User: The target is a bacterial CoA-binding domain-containing protein.

Target sequence: MSKTLVVGASTNPGRYSNTAIRRLVDNNIETTAFGIRGGTVSGVQIKDNLVDFQNIDTVTLYLSPKNQKEYYQQVVDLKPKRVIFNPGTENPEFYKILENAGIAVEVSCTLVLLATGQY

Starting nanobody, numbered sequentially along the chain: QVQLVESGGGSVQPGGSLRLSCVVSGYTSGIFGIGWFRQVPGKGLEWVSGIFLRSGRTYYADSVKGRFTISQDNAKNTVYLQMNSLKPEDTAMYYCAAFSGGGPPLKLFEYWGKGTQVTVSS

The predicted pose of the binder on its target:
Amino acid sequence: MSKTLVVGASTNPGRYSNTAIRRLVDNNIETTAFGIRGGTVSGVQIKDNLVDFQNIDTVTLYLSPKNQKEYYQQVVDLKPKRVIFNPGTENPEFYKILENAGIAVEVSCTLVLLATGQY
Amino acid sequence: QVQLVESGGGSVQPGGSLRLSCVVSGYTSGIFGIGWFRQVPGKGLEWVSGIFLRSGRTYYADSVKGRFTISQDNAKNTVYLQMNSLKPEDTAMYYCAAFSGGGPPLKLFEYWGKGTQVTVSS
Repeated sequence: MSKTLVVGASTNPGRYSNTAIRRLVDNNIETTAFGIRGGTVSGVQIKDNLVDFQNIDTVTLYLSPKNQKEYYQQVVDLKPKRVIFNPGTENPEFYKILENAGIAVEVSCTLVLLATGQY
Repeated sequence: QVQLVESGGGSVQPGGSLRLSCVVSGYTSGIFGIGWFRQVPGKGLEWVSGIFLRSGRTYYADSVKGRFTISQDNAKNTVYLQMNSLKPEDTAMYYCAAFSGGGPPLKLFEYWGKGTQVTVSS
């Protein structure tokens, strides 16, 4: 069971997180989304409360390092197997927190992994 | 602008080895990843291997796992593809391509080289 949570989700089609939700759904990956503005993308409801998610295998981040800071413990509490840091989200401080909690850190790109069959 | 130049192609017998190079000029800090692709005439492009330059994380298509190794030398702005145990089906034009992270989401690999030919035959 390989459920993905998109953190920093957006309904704006010009955003990488928007395309990520659409591509995850297109690849038949169970997809959930967190974002402060809400909305729906490809049938996925964007929720505004991070504690509502259960059984998350992968967290894919579309938040700047500054905006990640308030969610460190909440992401750790989700106990994902991995957290993907997409371009522009790189955060060595958060890498250490995740690694200390036994969570894998991937500095990569969800869209590239999906496009190459490597997600 | 960013330019990519491949080299190291050639002819080799089955079981042989070749090392391809992809020299990147321009803004290396603006390039997030490098991928190798190949094309057999009359067929579409096939992704072969990739590397995310900041993490060093490498990825391989199933058809080349265990035989090909991608690596980087940041001092030379070069990405290598070491190809071992080559088979006739590895014969193709090989291209390197760069993902910048700043381009449109629908055009992931923005910059491409002109390719280098690899021929594996007895």

All structures and outcomes here are computed predictions, with no lab measurement behind them.

The first round makes G101N, P105F and L108V in the binder's CDR3. Gly101 grazes the target's Tyr16 and Pro87, Pro105 rests on its Tyr16 and Thr19, and Leu108 meets its Leu111 and Val112. Is this variant predicted to be the better binder?

Advisor: No, it is predicted worse. Phe105 adds target Gly14, Val108 adds target Ala115, and backbone hydrogen bonding to target Tyr16 moves from binder Gly103 to Asn101 and Gly102. The loop may be settling less favorably, but no single mutation can be blamed.

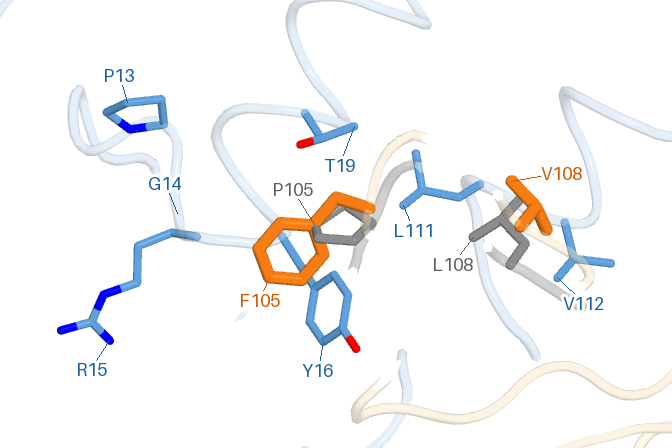
P105F and L108V near target Tyr16, Thr19, Leu111 and Val112, with old side chains gray, new ones orange and target residues blue. Each close-up shows one of several predicted models, with close polar atoms joined by dashes; the text counts only contacts that most of the models share.

User: Next come R54Y, G102L and P105F. Arg54 in CDR2 forms a salt bridge with target Glu90, while Gly102 brushes target Tyr16, which Pro105 also touches. Does this variant hold on more tightly?

Advisor: Seemingly not; its predicted grip loosens. No reliable pose emerges, so losing the salt bridge is only one possible cause.

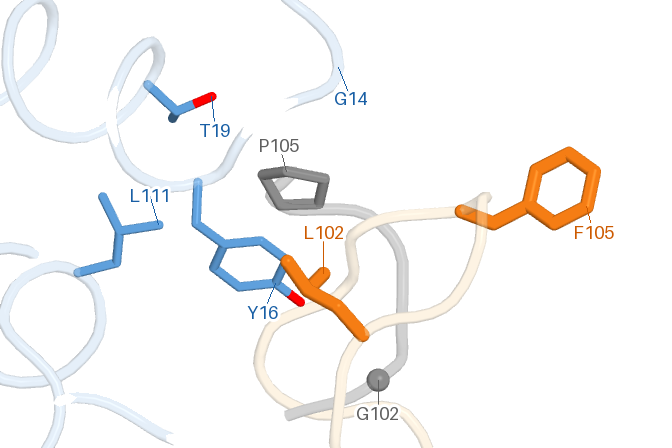
P105F and G102L laid onto the earlier pose, near target Gly14, Tyr16 and Thr19.

User: L108F alone enlarges the leucine touching target Leu111 and Val112. Where does it land relative to the baseline?

Advisor: Far below it in the predictions, with no dependable placement. A rigid ring may be too bulky against this target helix.

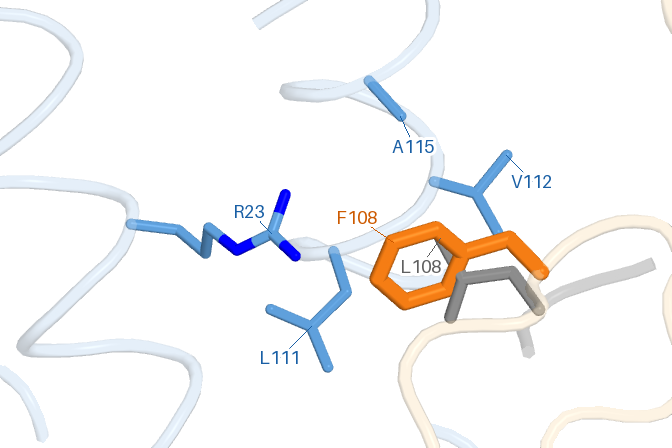
L108F beside target Leu111, Val112 and Ala115.

User: Phe32 in CDR1 lies against target Pro87 and Ser108. Could F32L weaken the interaction?

Advisor: Yes, a large weakening is predicted, and the new contacts are uncertain. Aromatic rings often stack well on proline, and leucine probably cannot replace that flat face.

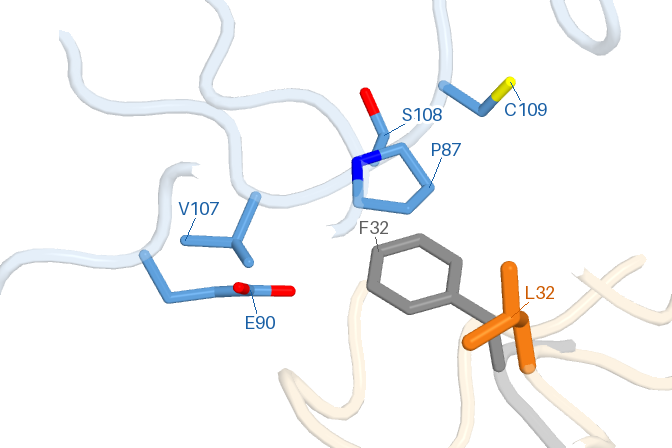
F32L near target Pro87, Val107 and Ser108.

User: This round combines R54K, Y59W and L108I. Arg54 pairs with target Glu90, Tyr59 in CDR2 touches target Leu113 and Gln118, and Leu108 meets target Leu111 and Val112. Is this predicted to bind better?

Advisor: No, worse. Lys54 keeps the salt bridge and Ile108 keeps both partners. Trp59 trades target Leu113 for Val112 and hydrogen-bonds to target Thr116. These contacts do not explain the decline.

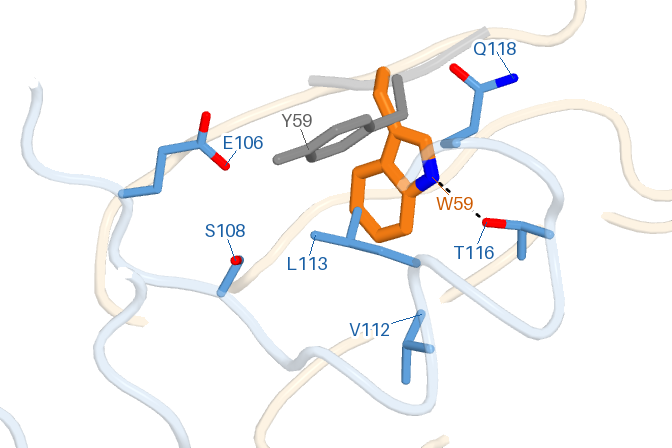
Y59W among target Val112, Leu113, Thr116 and Gln118.

User: Phe99 in CDR3 covers target Cys109 and Val112. Does F99L tighten the hold?

Advisor: Apparently not; the modelled hold slackens, and the pose is unresolved. This spot may prefer a flat ring to a branched chain.

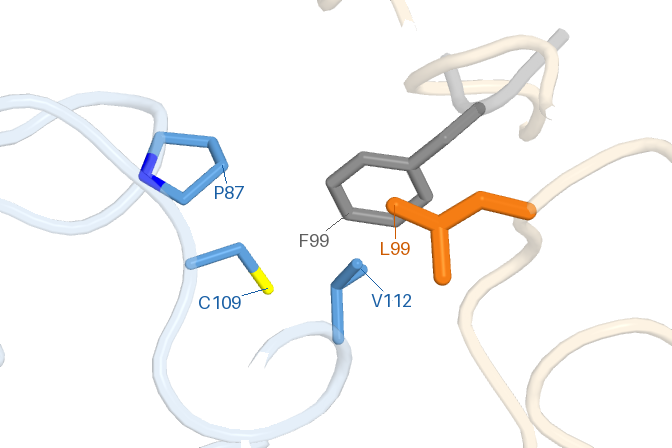
F99L near target Pro87, Cys109 and Val112.

User: Arg57 in CDR2 leans on target Glu106. Where does R57K fall against the baseline, still the starting design?

Advisor: It is predicted above it and becomes the new baseline. Lys57 forms a salt bridge with Glu106, though binder Ser55 loses its packing against target Val107. Lysine may position its positive charge better.

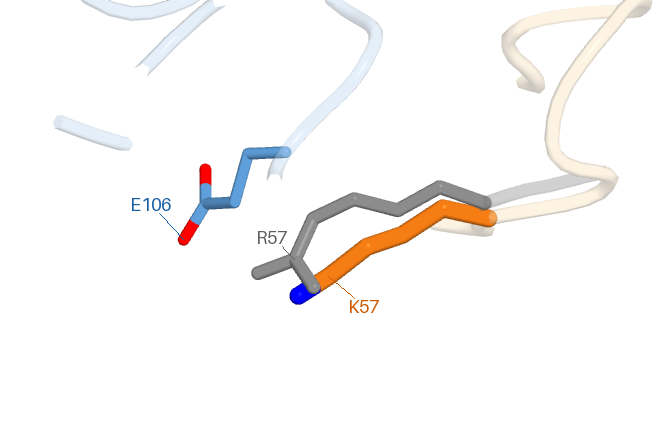
R57K beside target Glu106.

User: Phe52 in CDR2 nestles against target Ser108, Cys109, Val112 and Leu113. Could F52Y weaken binding?

Advisor: Yes, predicted binding drops sharply, leaving no trustworthy pose. The added hydroxyl may lack room or a hydrogen-bond partner in this largely nonpolar patch.

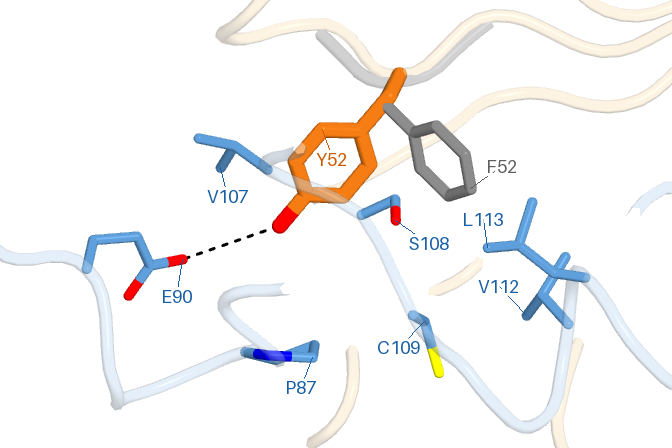
F52Y near target Ser108, Cys109, Val112 and Leu113.

User: F52A instead removes the ring from that same patch. Is it predicted to be the better binder?

Advisor: No, far worse, and it cannot be placed reliably either. Alanine presumably leaves bare the hydrophobic surface that phenylalanine covers.

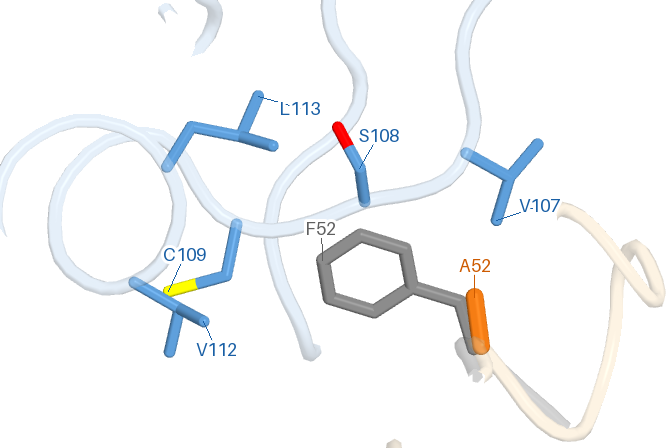
F52A laid onto the earlier pose, near target Cys109, Val112 and Leu113.

User: Gly103 in CDR3 hydrogen-bonds through its backbone to target Tyr16. Does G103H grip more firmly?

Advisor: Seemingly not; the computed grip is looser. The bond survives and binder Gly102 adds another, but binder Phe32 loses target Val107 and Ser108. Glycine's flexibility may help the neighboring loops seat together.

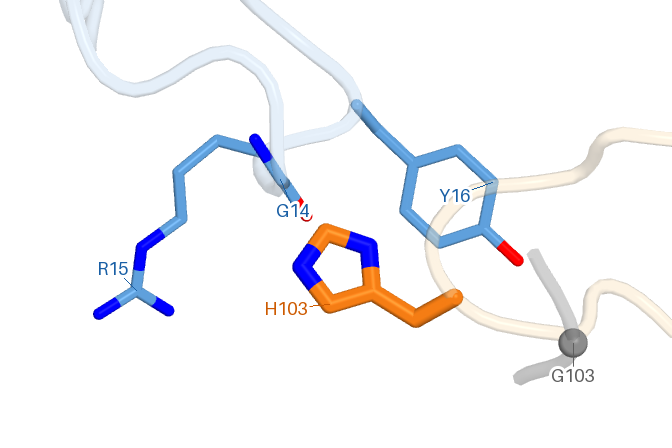
G103H beside target Gly14, Arg15 and Tyr16.

User: In this baseline, Phe32 touches target Pro87, Val107 and Ser108. Where does F32Q land?

Advisor: Far below the baseline, by prediction, with its contacts unresolved. Polar glutamine, like nonpolar leucine, lacks a ring, which suggests that the aromatic shape matters.

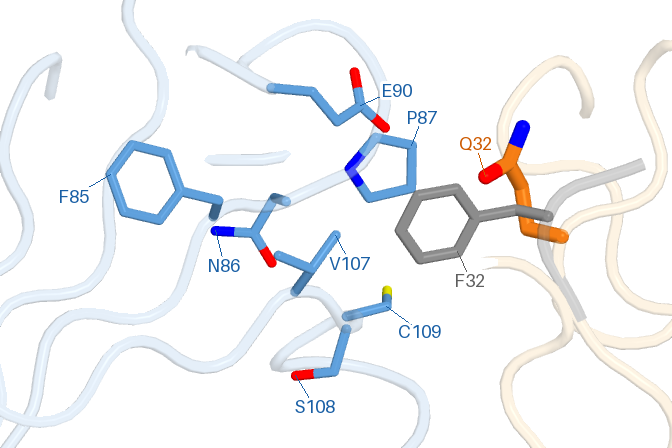
F32Q near target Pro87, Val107 and Ser108.

User: P105M replaces the CDR3 proline resting on target Tyr16 and Thr19. Could that weaken the interaction?

Advisor: Yes, it is expected to. Met105 only skims Tyr16, binder Phe32 loses target Val107, and binder Leu108 loses target Val112. Proline probably holds the loop in a useful shape.

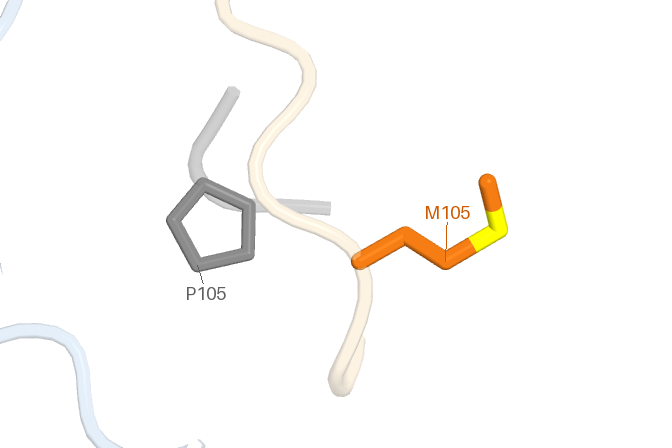
P105M with the old binder laid onto the new pose and no target residue close enough to draw.

User: L108F returns, now alongside Lys57, again replacing the leucine on target Leu111 and Val112. Is it predicted to bind better here?

Advisor: No, far worse again, without a credible pose. The repeat supports the idea that space there is limited.

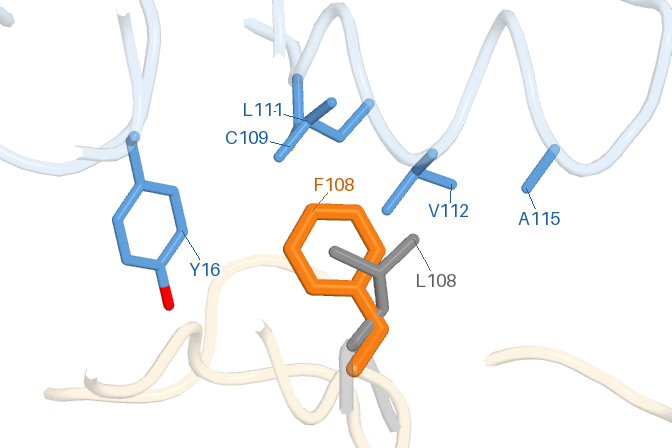
L108F laid onto the earlier pose, near target Leu111, Val112 and Ala115.

User: Ser55 in CDR2 hydrogen-bonds to the backbone of target Val107. Does S55L hold the target more tightly?

Advisor: Seemingly yes, by a large predicted margin, so it joins the baseline. Leu55 gives up the hydrogen bond and presses against Val107, as binder Arg54 now does too. Target Glu106 loses its salt bridge to binder Lys57 but gains a hydrogen bond from binder Tyr59. Burying nonpolar surface on this target strand likely outweighs the lost polar contacts.

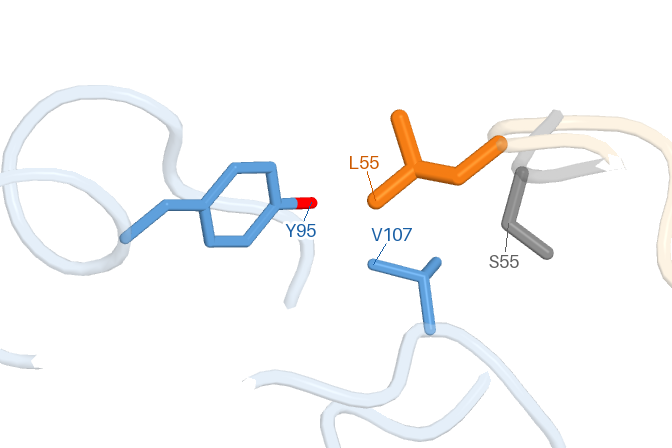
S55L beside target Tyr95 and Val107.

User: Next are F99H, L106D and F109W in CDR3. Phe99 touches target Cys109 and Val112, Leu106 scarcely reaches target Thr19 and Arg23, and Phe109 sits on target Val112. Where does this land relative to the baseline?

Advisor: Above it in the predictions, so all three are kept. His99 and Trp109 retain their predecessors' contacts, and Asp106 only grazes Arg23. Binder Tyr59 gains target Val112 and Thr116 but loses its bond to target Glu106. A broader ring at 109 or a negative charge near Arg23 might help, but no mutation is isolated.

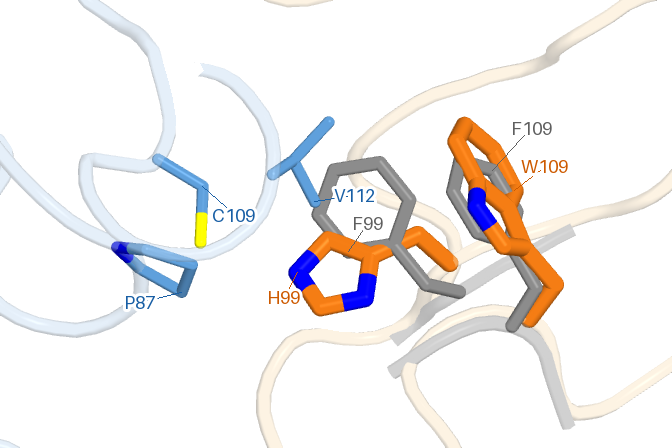
F99H and F109W near target Pro87, Cys109 and Val112.

User: F52L swaps the ring on target Ser108, Cys109, Val112 and Leu113 for a branched chain. Could it weaken the interaction?

Advisor: Yes, the predicted loss is large, and no pose is convincing. Taken with tyrosine and alanine, this suggests the patch needs both phenylalanine's shape and its nonpolar character.

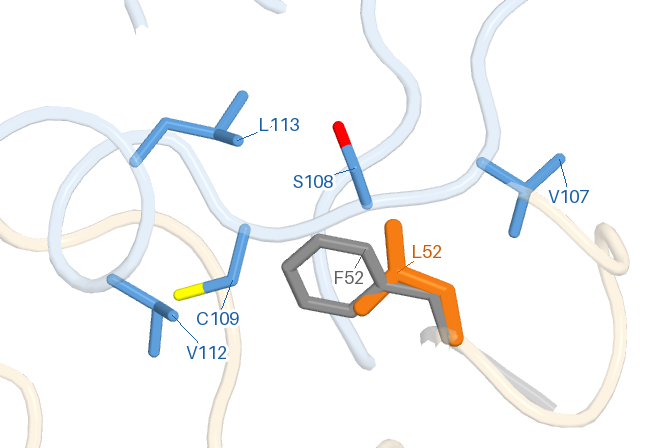
F52L laid onto the earlier pose, near target Ser108, Cys109, Val112 and Leu113.

User: Which design is best overall, and what does this target want?

Advisor: The best carries S55L, R57K, F99H, L106D and F109W. It is predicted to be far better than the start, with a confidently modelled interface.

Its sequence: QVQLVESGGGSVQPGGSLRLSCVVSGYTSGIFGIGWFRQVPGKGLEWVSGIFLRLGKTYYADSVKGRFTISQDNAKNTVYLQMNSLKPEDTAMYYCAAHSGGGPPDKLWEYWGKGTQVTVSS

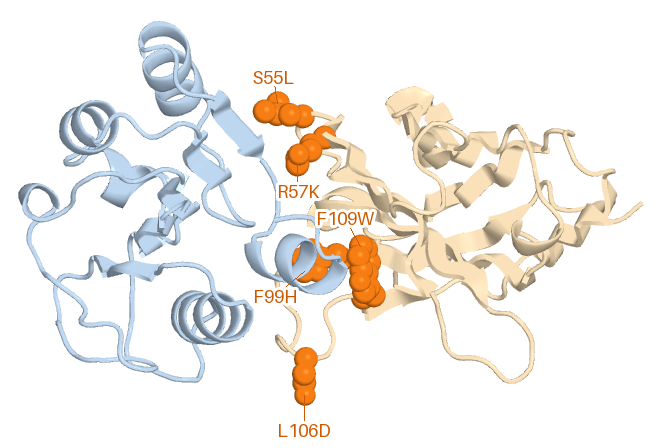
The whole final complex, with the target pale blue, the binder pale orange and side chains that differ from the start as orange spheres.

The predictions favor close nonpolar packing over the target's stretch from Val107 to Leu113 and its nearby Pro87. That means phenylalanine at binder positions 32 and 52, and leucine at 108. Leucine at 55 brings the clearest gain and, in the final model, touches target Tyr95 and Val107. Rings at binder positions 99 and 109 appear to suit target Val112.

Around that core, they favor positive charges at binder positions 54 and 57, with lysine preferred at 57. Both form salt bridges in the final model, to target Glu90 and Glu106 respectively. Binder Gly103 and Pro105 suit the surface at target Tyr16, while binder Trp47, Tyr59 and the Tyr60 backbone meet target Gln118.

They argue against removing the rings at binder positions 32, 52 or 99, adding a hydroxyl at 52, putting phenylalanine at 108, or replacing Gly103 or Pro105 with larger residues.